The site on this target, a DUF2190 family protein, poses a problem of mixed chemistry. Its strands and loops set hydrophobic side chains among charged groups and backbone atoms available for hydrogen bonding. A binder must cover the nonpolar patches without leaving buried polar groups unpartnered.

The target sequence is MGRQIGEQLAGRSILRLPVAKGTKLVDGDIVALNAEGYAVQASKAADLVAAGAAQEHADNTAGENGDCYVRVQRGVFVLKNEGDIKETDLLKPCYFAGPDSVTLTADGSSVAGKVFAVEGDVVAVDMF

The starting minibinder, which meets the target mainly through its third and fourth helices, is SEREYFLERIEELKKRADSMSPEELRRELEEFMEEFKKRMPLSEEDRRVLERLLEELKEVSESQVKQMFLAFYLFIKRVFR

Folding the sequences together gives this model.
């Protein structure tokens, strides 16, 4: 039930996710799941599911899908504001514009999370 | 006032944050958030948000503690607006 997942996210929000083949993740990278369900670095790309921030290094550059795992913290993260997100956009979905930036423009991208707080060049994004 | 007290403390912490070790910052921020939760009259929604941020802070890697500080700083600005 989504309640168990939601309650874990409210109280405990670290996931252990399988890493995509050919992928290297470093501590602090914003992580998303690709269409096959494997962790990759977030980017401006369609069909990603935002996961959170990597809590460790994970190097699967020589492996197959799922040959290693990465711990990913779900939560609220501060990303760069492309300049179009305003305080009046609170709770609206925002979309990846790069590996550490977000925008309100959905085209060619995926939901990063909900706008949690905005202050100038930065936005706190809720990825719960 | 409680409001002025916490605003002064968060701004003072912000000035020191870049010179602190991540574990020093985590410790001070954790103490701040617990004290803030205890003493401030928060809405139910804001209390839940603070509890989620505190849980996140306890588990993030040391390299991400400064990001957690910034997230909480933005939360404080929202609460006191």
């Amino acid at each position: 039930m989504g309640r168990q997942i939601g309650e874990q996210l409210a109280g405990r929000s670290i996931l252990r996710l399988p890493v995509a083949k050919g992928t290297k993740l470093v501590d602090g990278d914003i992580v998303a799941l690709n269409a096959e369900g494997y962790a990759v670095q977030a980017s401006k790309a369609a069909d990603l599911v935002a996961a959170g921030a990597a809590q460790e290094h994970a190097d699967n550059t020589a492996g197959e899908n799922g040959d290693c795992y990465v711990r990913v913290q779900r939560g609220v993260f501060v990303l760069k504001n492309e300049g179009d997100i305003k305080e009046t956009d609170l709770l609206k979905p925002c979309y990846f514009a790069g590996p550490d930036s977000v925008t309100l423009t959905a085209d060619g991208s995926s939901v990063a999370g909900k706008v949690f707080a905005v202050e100038g060049d930065v936005v706190a994004v809720d990825m719960f | 006032s409680e409001r002025e007290y916490f605003l002064e403390r968060i701004e003072e912490l912000k000035k020191r944050a870049d010179s602190m070790s991540p574990e020093e910052l985590r410790r001070e921020l954790e103490e701040f958030m617990e004290e803030f939760k205890k003493r401030m009259p928060l809405s139910e929604e804001d209390r839940r948000v603070l509890e989620r941020l505190l849980e996140e802070l306890k588990e993030v890697s040391e390299s991400q503690v400064k990001q957690m500080f910034l997230a909480f700083y933005l939360f404080i600005k929202r609460v006191f607006r």

All structures and outcomes here are computed, and no affinity has been measured. Each mutant is made from the running best and compared with it.

Problem. Binder Gln64, in helix 4, hydrogen-bonds to target Asp27, Gln55 and the Ala54 backbone, and rests against Gly28. What happens to predicted affinity when Q64N is introduced?

Solution. Predicted affinity holds steady, and the starting design stays. The mutant cannot be placed reliably on the target, so whether the shorter amide keeps those bonds is unknown.

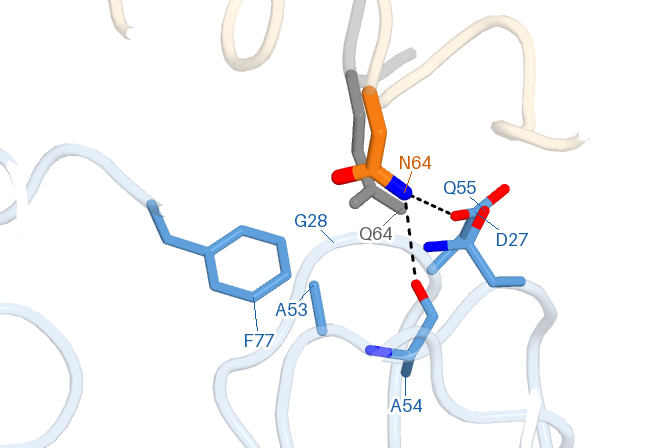
Q64N near target Asp27, Gly28, Ala54 and Gln55, with the old side chain gray, the new one orange and target residues blue. Each close-up shows one of several predicted models, with close polar atoms joined by dashes; the text counts only contacts that most of the models share.

Problem. In binder helix 3, Glu55 touches target Gly11, while Glu56 lies against Gln73 and Gly75 and hydrogen-bonds to the Val76 backbone. Could you check whether E55Y with E56D gives the target a stronger predicted partner?

Solution. No, a weaker one is predicted, and both changes are dropped. The pose is uncertain. Aspartate may be too short to reach the backbone, but the tyrosine could also be responsible.

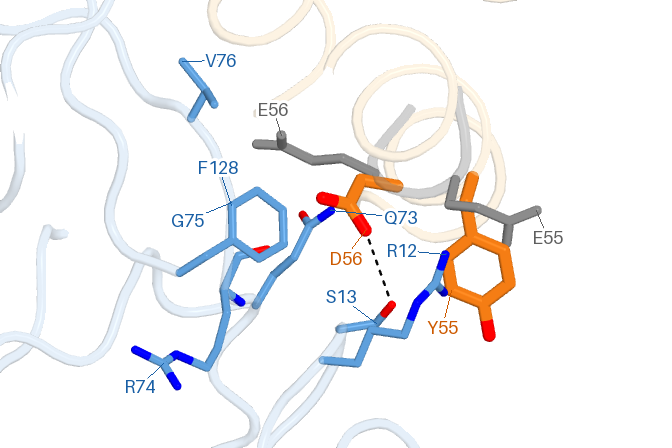
E55Y and E56D near target Gln73, Gly75 and Val76.

Problem. Binder Gln67, in helix 4, packs against target Val78. State how Q67N alters the modelled interaction.

Solution. The modelled interaction is enhanced, and this mutant becomes the running best. Asn67 keeps the packing and adds a hydrogen bond to the Val78 backbone. Being one carbon shorter probably puts its amide at a suitable distance from the strand.

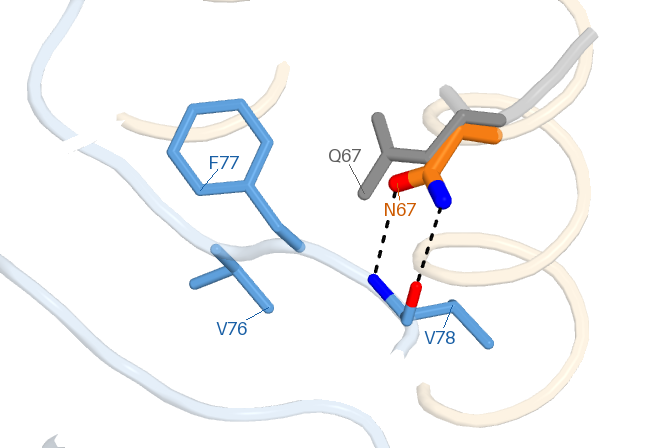
Q67N beside target Val76, Phe77 and Val78.

Problem. Binder Arg78, late in helix 4, touches target Leu90 and hydrogen-bonds to the Phe116 backbone. Does R78E bring about stronger predicted binding?

Solution. No, predicted binding weakens, so arginine stays. No dependable pose emerges, but glutamate is shorter and cannot donate a hydrogen bond to a backbone carbonyl, which may explain the loss.

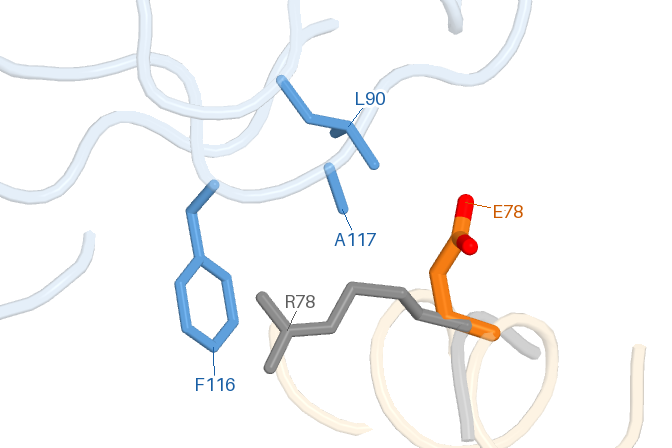
R78E beside target Leu90, Phe116 and Ala117.

Problem. Binder Glu56 now lies against target Gln73, Gly75, Val76 and Phe77, still bonded to the Val76 backbone. What happens to computed affinity with E56Q?

Solution. Computed affinity rises sharply, and the change is kept. Gln56 retains the Val76 bond and Gly75 contact, and its own backbone bonds to Gln73. Binder Glu59 also gains a hydrogen bond to target Ser13. A neutral amide probably suits this spot because it can both donate and accept hydrogen bonds without burying a charge.

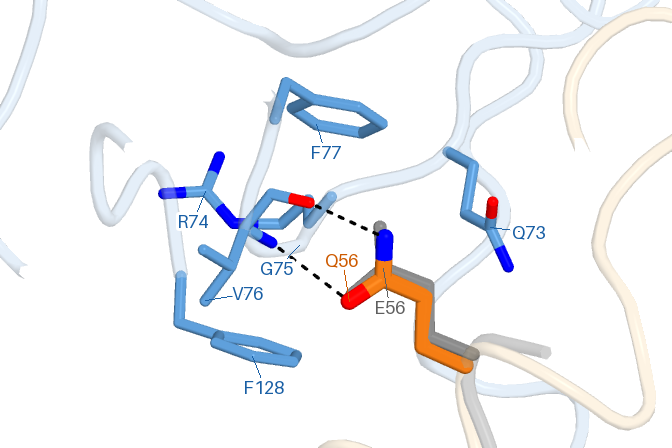
E56Q among target Gln73, Gly75, Val76 and Phe77.

Problem. Binder Glu59, at the end of helix 3, touches target Ala10 and Ile14 and bonds to Ser13. Binder Leu70, in helix 4, only grazes target Val78. Does E59V with L70K give the target a stronger partner in the model?

Solution. No, the modelled partner is much weaker, and the pair is discarded. Val59 keeps only Ile14, while Lys70 presses on Val78. Lost contacts at 59 or a charge beside a hydrophobic residue could each be costly.

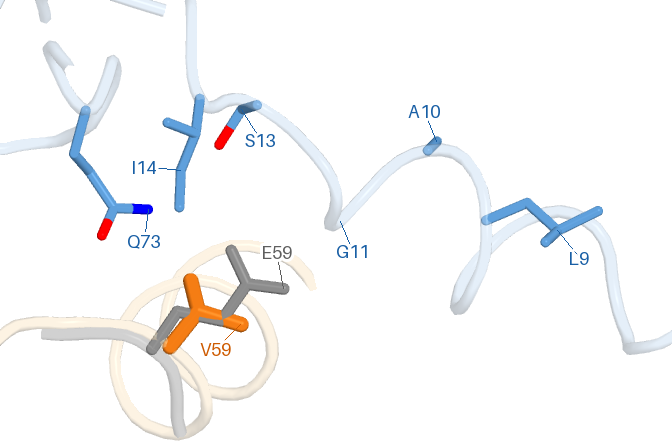
E59V near target Ala10, Ser13 and Ile14.

Problem. Binder Gln56 touches target Gly75 and bonds to Gln73 and the Val76 backbone. State how Q56M alters the predicted interaction.

Solution. The predicted interaction is diminished, so glutamine stays. Met56 packs against Gln73, Gly75 and Phe77, but both hydrogen bonds disappear. Similar length apparently cannot substitute for the polar tip.

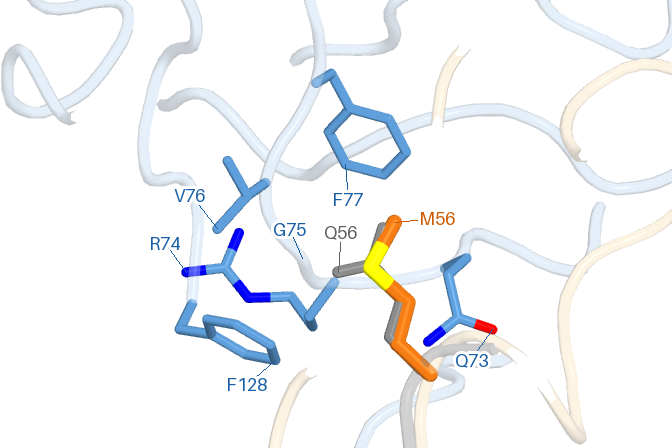
Q56M among target Gln73, Gly75, Val76 and Phe77.

Problem. Binder Leu70 makes only marginal contact with target Val78. Is L70I expected to bring about stronger binding?

Solution. No, expected binding weakens greatly, and leucine stays. Ile70 does pack against Val78, while binder Glu59 loses its bond to target Ser13. These contacts hardly explain so large a drop. Branching close to the backbone may disturb the helix or its seating.

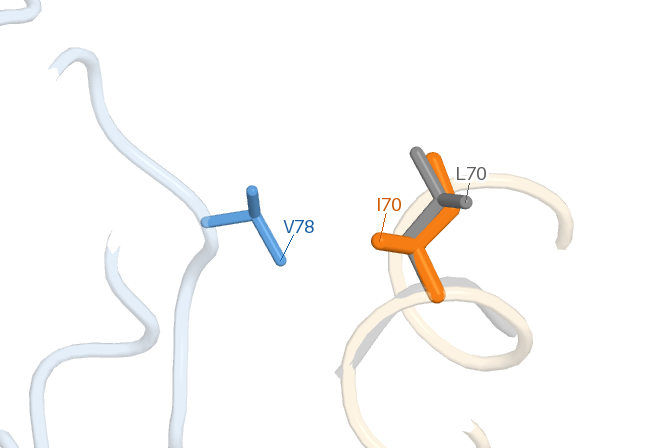
L70I beside target Val78.

Problem. Binder Gln56 sits against target Gly75, with hydrogen bonds to Gln73 and the Val76 backbone. What happens to predicted affinity when Q56F is introduced?

Solution. Predicted affinity falls steeply, and the change is dropped. The model finds no trustworthy placement. Like methionine, phenylalanine lacks a polar tip, and its rigid ring may also be hard to fit against the target backbone.

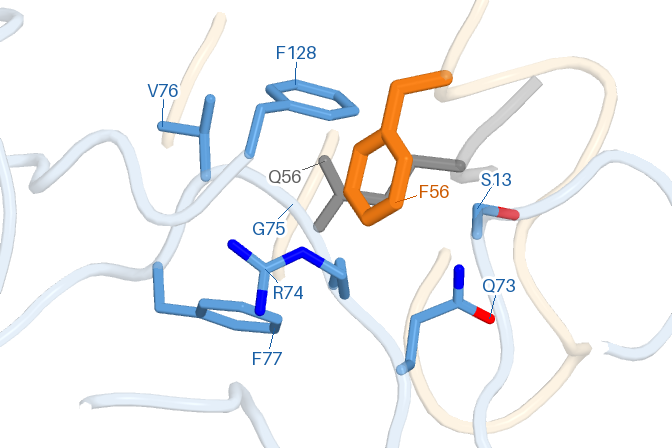
Q56F near target Gln73, Gly75, Val76 and Phe77.

Problem. Binder Ser63, early in helix 4, hydrogen-bonds to target Asp27, and binder Leu70 skims target Val78. Could you check whether S63Y with L70W makes a stronger predicted partner?

Solution. No, a far weaker one is predicted, and neither change is kept. Tyr63 leans on Asp27 without the hydrogen bond, and Trp70 meets Val78. Despite some new contacts elsewhere, the backbones of binder Gln56 and Ser61 lose their bonds to target Gln73 and Gln55. Either large ring could be shifting the binder.

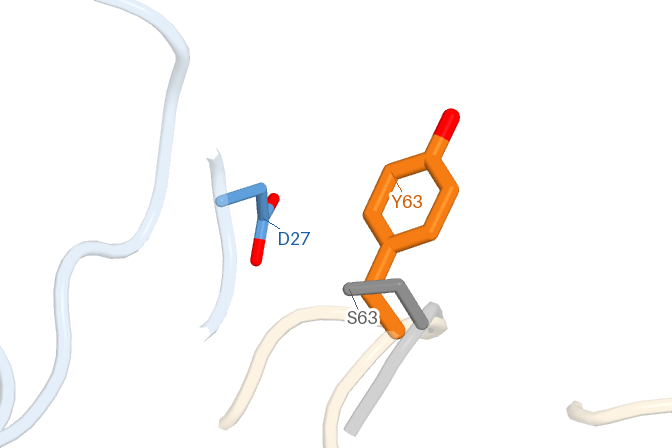
S63Y beside target Asp27.

Problem. Binder Val49, in helix 3, rests on target Phe116. State how V49M alters the computed interaction.

Solution. The computed interaction is enhanced, giving a new running best. Met49 touches both Phe116 and Phe128, and binder Arg78 now packs on Phe116 too, although binder Glu59 loses its bond to target Ser13. The long, flexible side chain probably fills more of this aromatic patch.

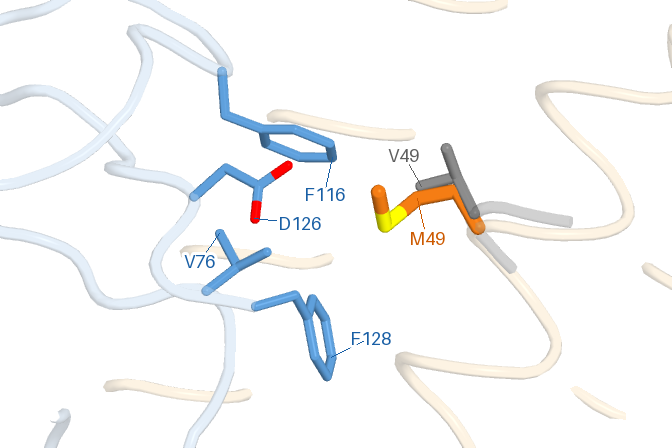
V49M near target Val76, Phe116 and Phe128.

Problem. Binder Gln64 still touches target Gly28 and bonds to Asp27, Gln55 and the Ala54 backbone. Does Q64M bring about stronger modelled binding?

Solution. No, modelled binding matches the running best, which stays. Met64 gives up the hydrogen bonds and packs against Gly28 and Phe77. Hydrophobic contact seems to repay roughly what is lost.

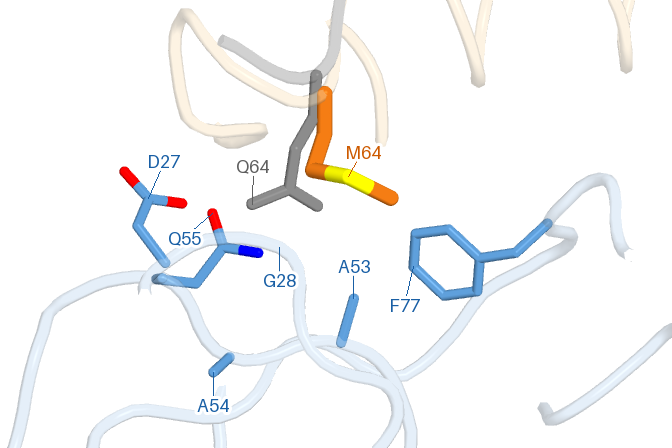
Q64M near target Asp27, Gly28, Gln55 and Phe77.

Problem. Binder Glu55, in helix 3, now has no consistent contact with the target. What happens to predicted affinity with E55R?

Solution. Predicted affinity holds steady, and glutamate stays. Arg55 reaches target Gly11, and target Gln73 trades its bond with binder Gln56 for one with Glu59. Tolerating a charge reversal suggests that position 55 is peripheral.

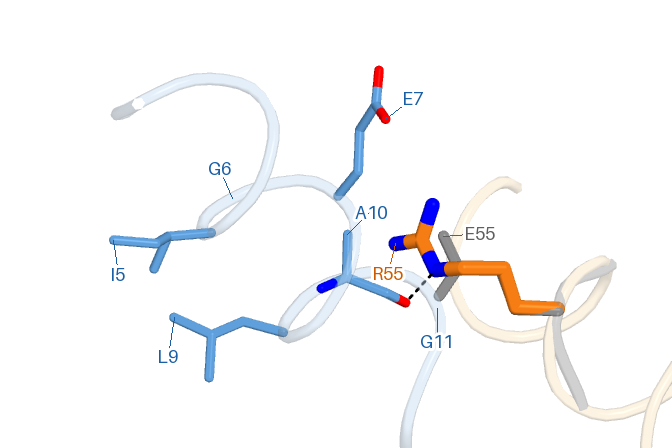
E55R near target Glu7, Ala10 and Gly11.

Problem. Binder Met49 spans target Phe116 and Phe128. Does M49L give the target a stronger partner in the model?

Solution. No, the modelled partner is weaker, so methionine stays. Leu49 touches only Phe116, and binder Ala71 and Arg78 lose their packing on target Val76 and Phe116. Like valine, leucine seems to lack the reach this patch rewards.

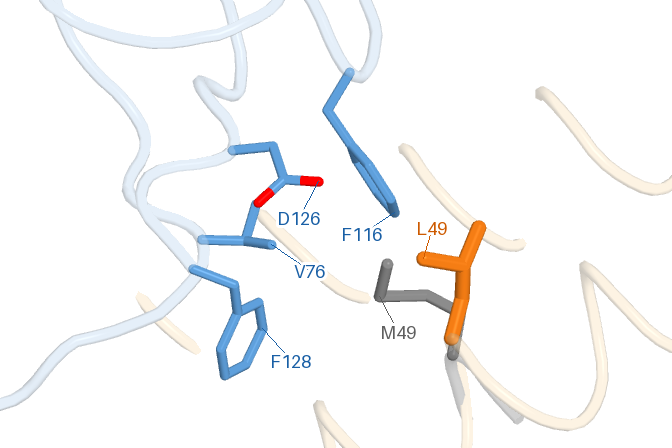
M49L near target Val76, Phe116 and Phe128.

Problem. Binder Arg52, in helix 3, lies on target Phe128, near the likewise positive Arg74. Binder Arg78 touches target Leu90 and Phe116 and bonds to the Phe116 backbone. State how R52F with R78L alters the predicted interaction.

Solution. The predicted interaction is greatly diminished, and both arginines stay. Phe52 packs against Gly75, Val76 and Phe128, but Leu78 keeps only Leu90. Binder Met49 also leaves Phe128, and Gln56 and Gln64 each lose a hydrogen bond. Losing the backbone bond at 78 would fit the R78E result, though the new ring may share the blame.

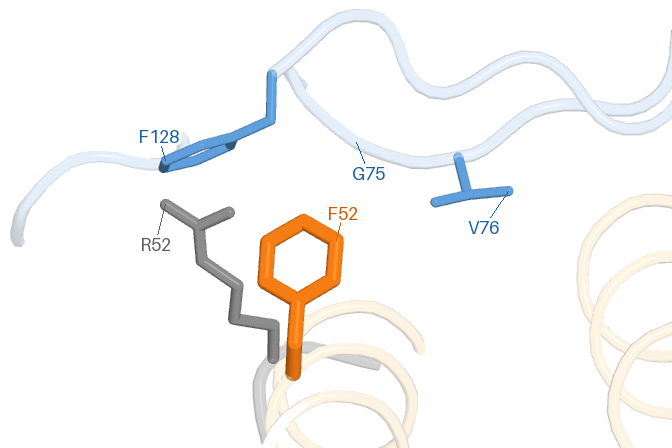
R52F near target Gly75, Val76 and Phe128.

Problem. Binder Glu59 now touches only target Ile14, while binder Gln64 keeps its Gly28 contact and bonds to Asp27, Gln55 and the Ala54 backbone. Does E59Y with Q64M bring about stronger predicted binding?

Solution. Yes, stronger binding is predicted, and both changes are carried forward. Tyr59 covers Ala10 and Ile14, and its backbone bonds to Gln55 in place of binder Ser61's. Met64 again packs against Gly28 and Phe77. Since Q64M alone was neutral, the gain probably comes from the tyrosine's broad contact, though it may depend on having methionine too.

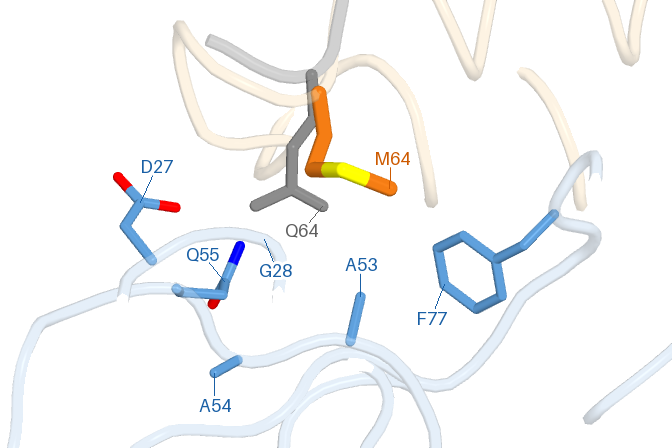
Q64M near target Gly28, Ala54, Gln55 and Phe77.

Problem. Binder Leu53, in helix 3, rests on target Val76, and binder Phe75, in helix 4, on target Phe116. What happens to computed affinity with L53M and F75M together?

Solution. Computed affinity holds steady, and the running best stays. Met53 touches Val76 and Phe116, and Met75 keeps Phe116. Neighbouring contacts are both gained and lost, suggesting that the hydrophobic patch repacks without net benefit.

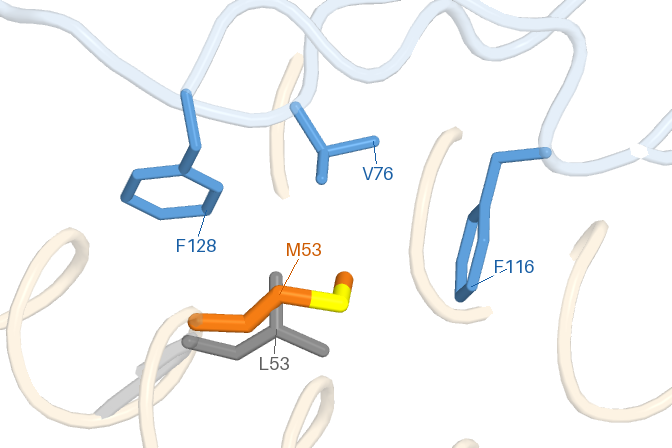
L53M near target Val76, Phe116 and Phe128.

Problem. Binder Leu74, in helix 4, packs against target Ala117 and Glu119. Could you check whether L74K makes a stronger predicted partner?

Solution. No, a weaker one is predicted, so leucine stays. Lys74 keeps both contacts and forms a salt bridge with Glu119, but the backbones of binder Gln56 and Tyr59 lose their bonds to target Gln73 and Gln55. The ion pair may not repay the cost of drawing lysine out of water.

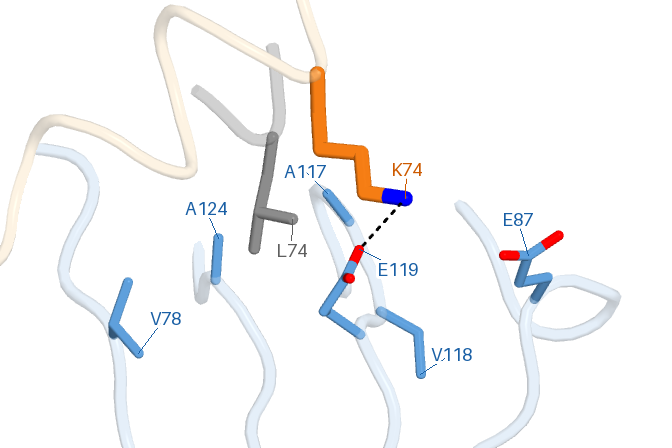
L74K near target Ala117 and Glu119.

The best design carries V49M, E56Q, E59Y, Q64M and Q67N. It is predicted to bind far better than the start, with a confidently modelled interface.

Its sequence is SEREYFLERIEELKKRADSMSPEELRRELEEFMEEFKKRMPLSEEDRRMLERLLEQLKYVSESMVKNMFLAFYLFIKRVFR

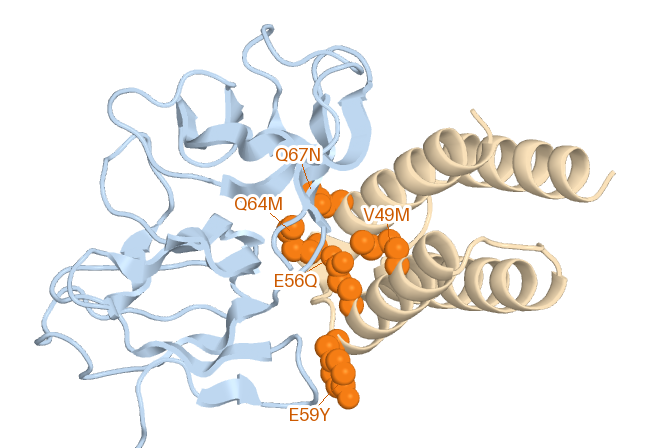
The final complex, with the target pale blue, the binder pale orange and side chains that differ from the start as orange spheres.

The predictions favor a binder that meets the backbone of the target's Val76 to Val78 strand with neutral amides of the appropriate length: glutamine at binder position 56 and asparagine at 67. They also favor methionine at 49 against target Phe116, tyrosine at 59 over Ala10 and Ile14, and arginine at 78 for the Phe116 backbone. Leucine is preferred at 70 and 74, and serine at 63 retains its bond to target Asp27. Binder positions 55 and 64 appear tolerant, and 53 and 75 accept a joint swap to methionine.

The predictions disfavor acidic or hydrophobic residues at 56, shorter branched ones at 49, removing the arginine at 78, and lysine at 74 despite its salt bridge. Every mutant that replaces Leu70 is predicted to be much weaker, although only isoleucine was tried alone.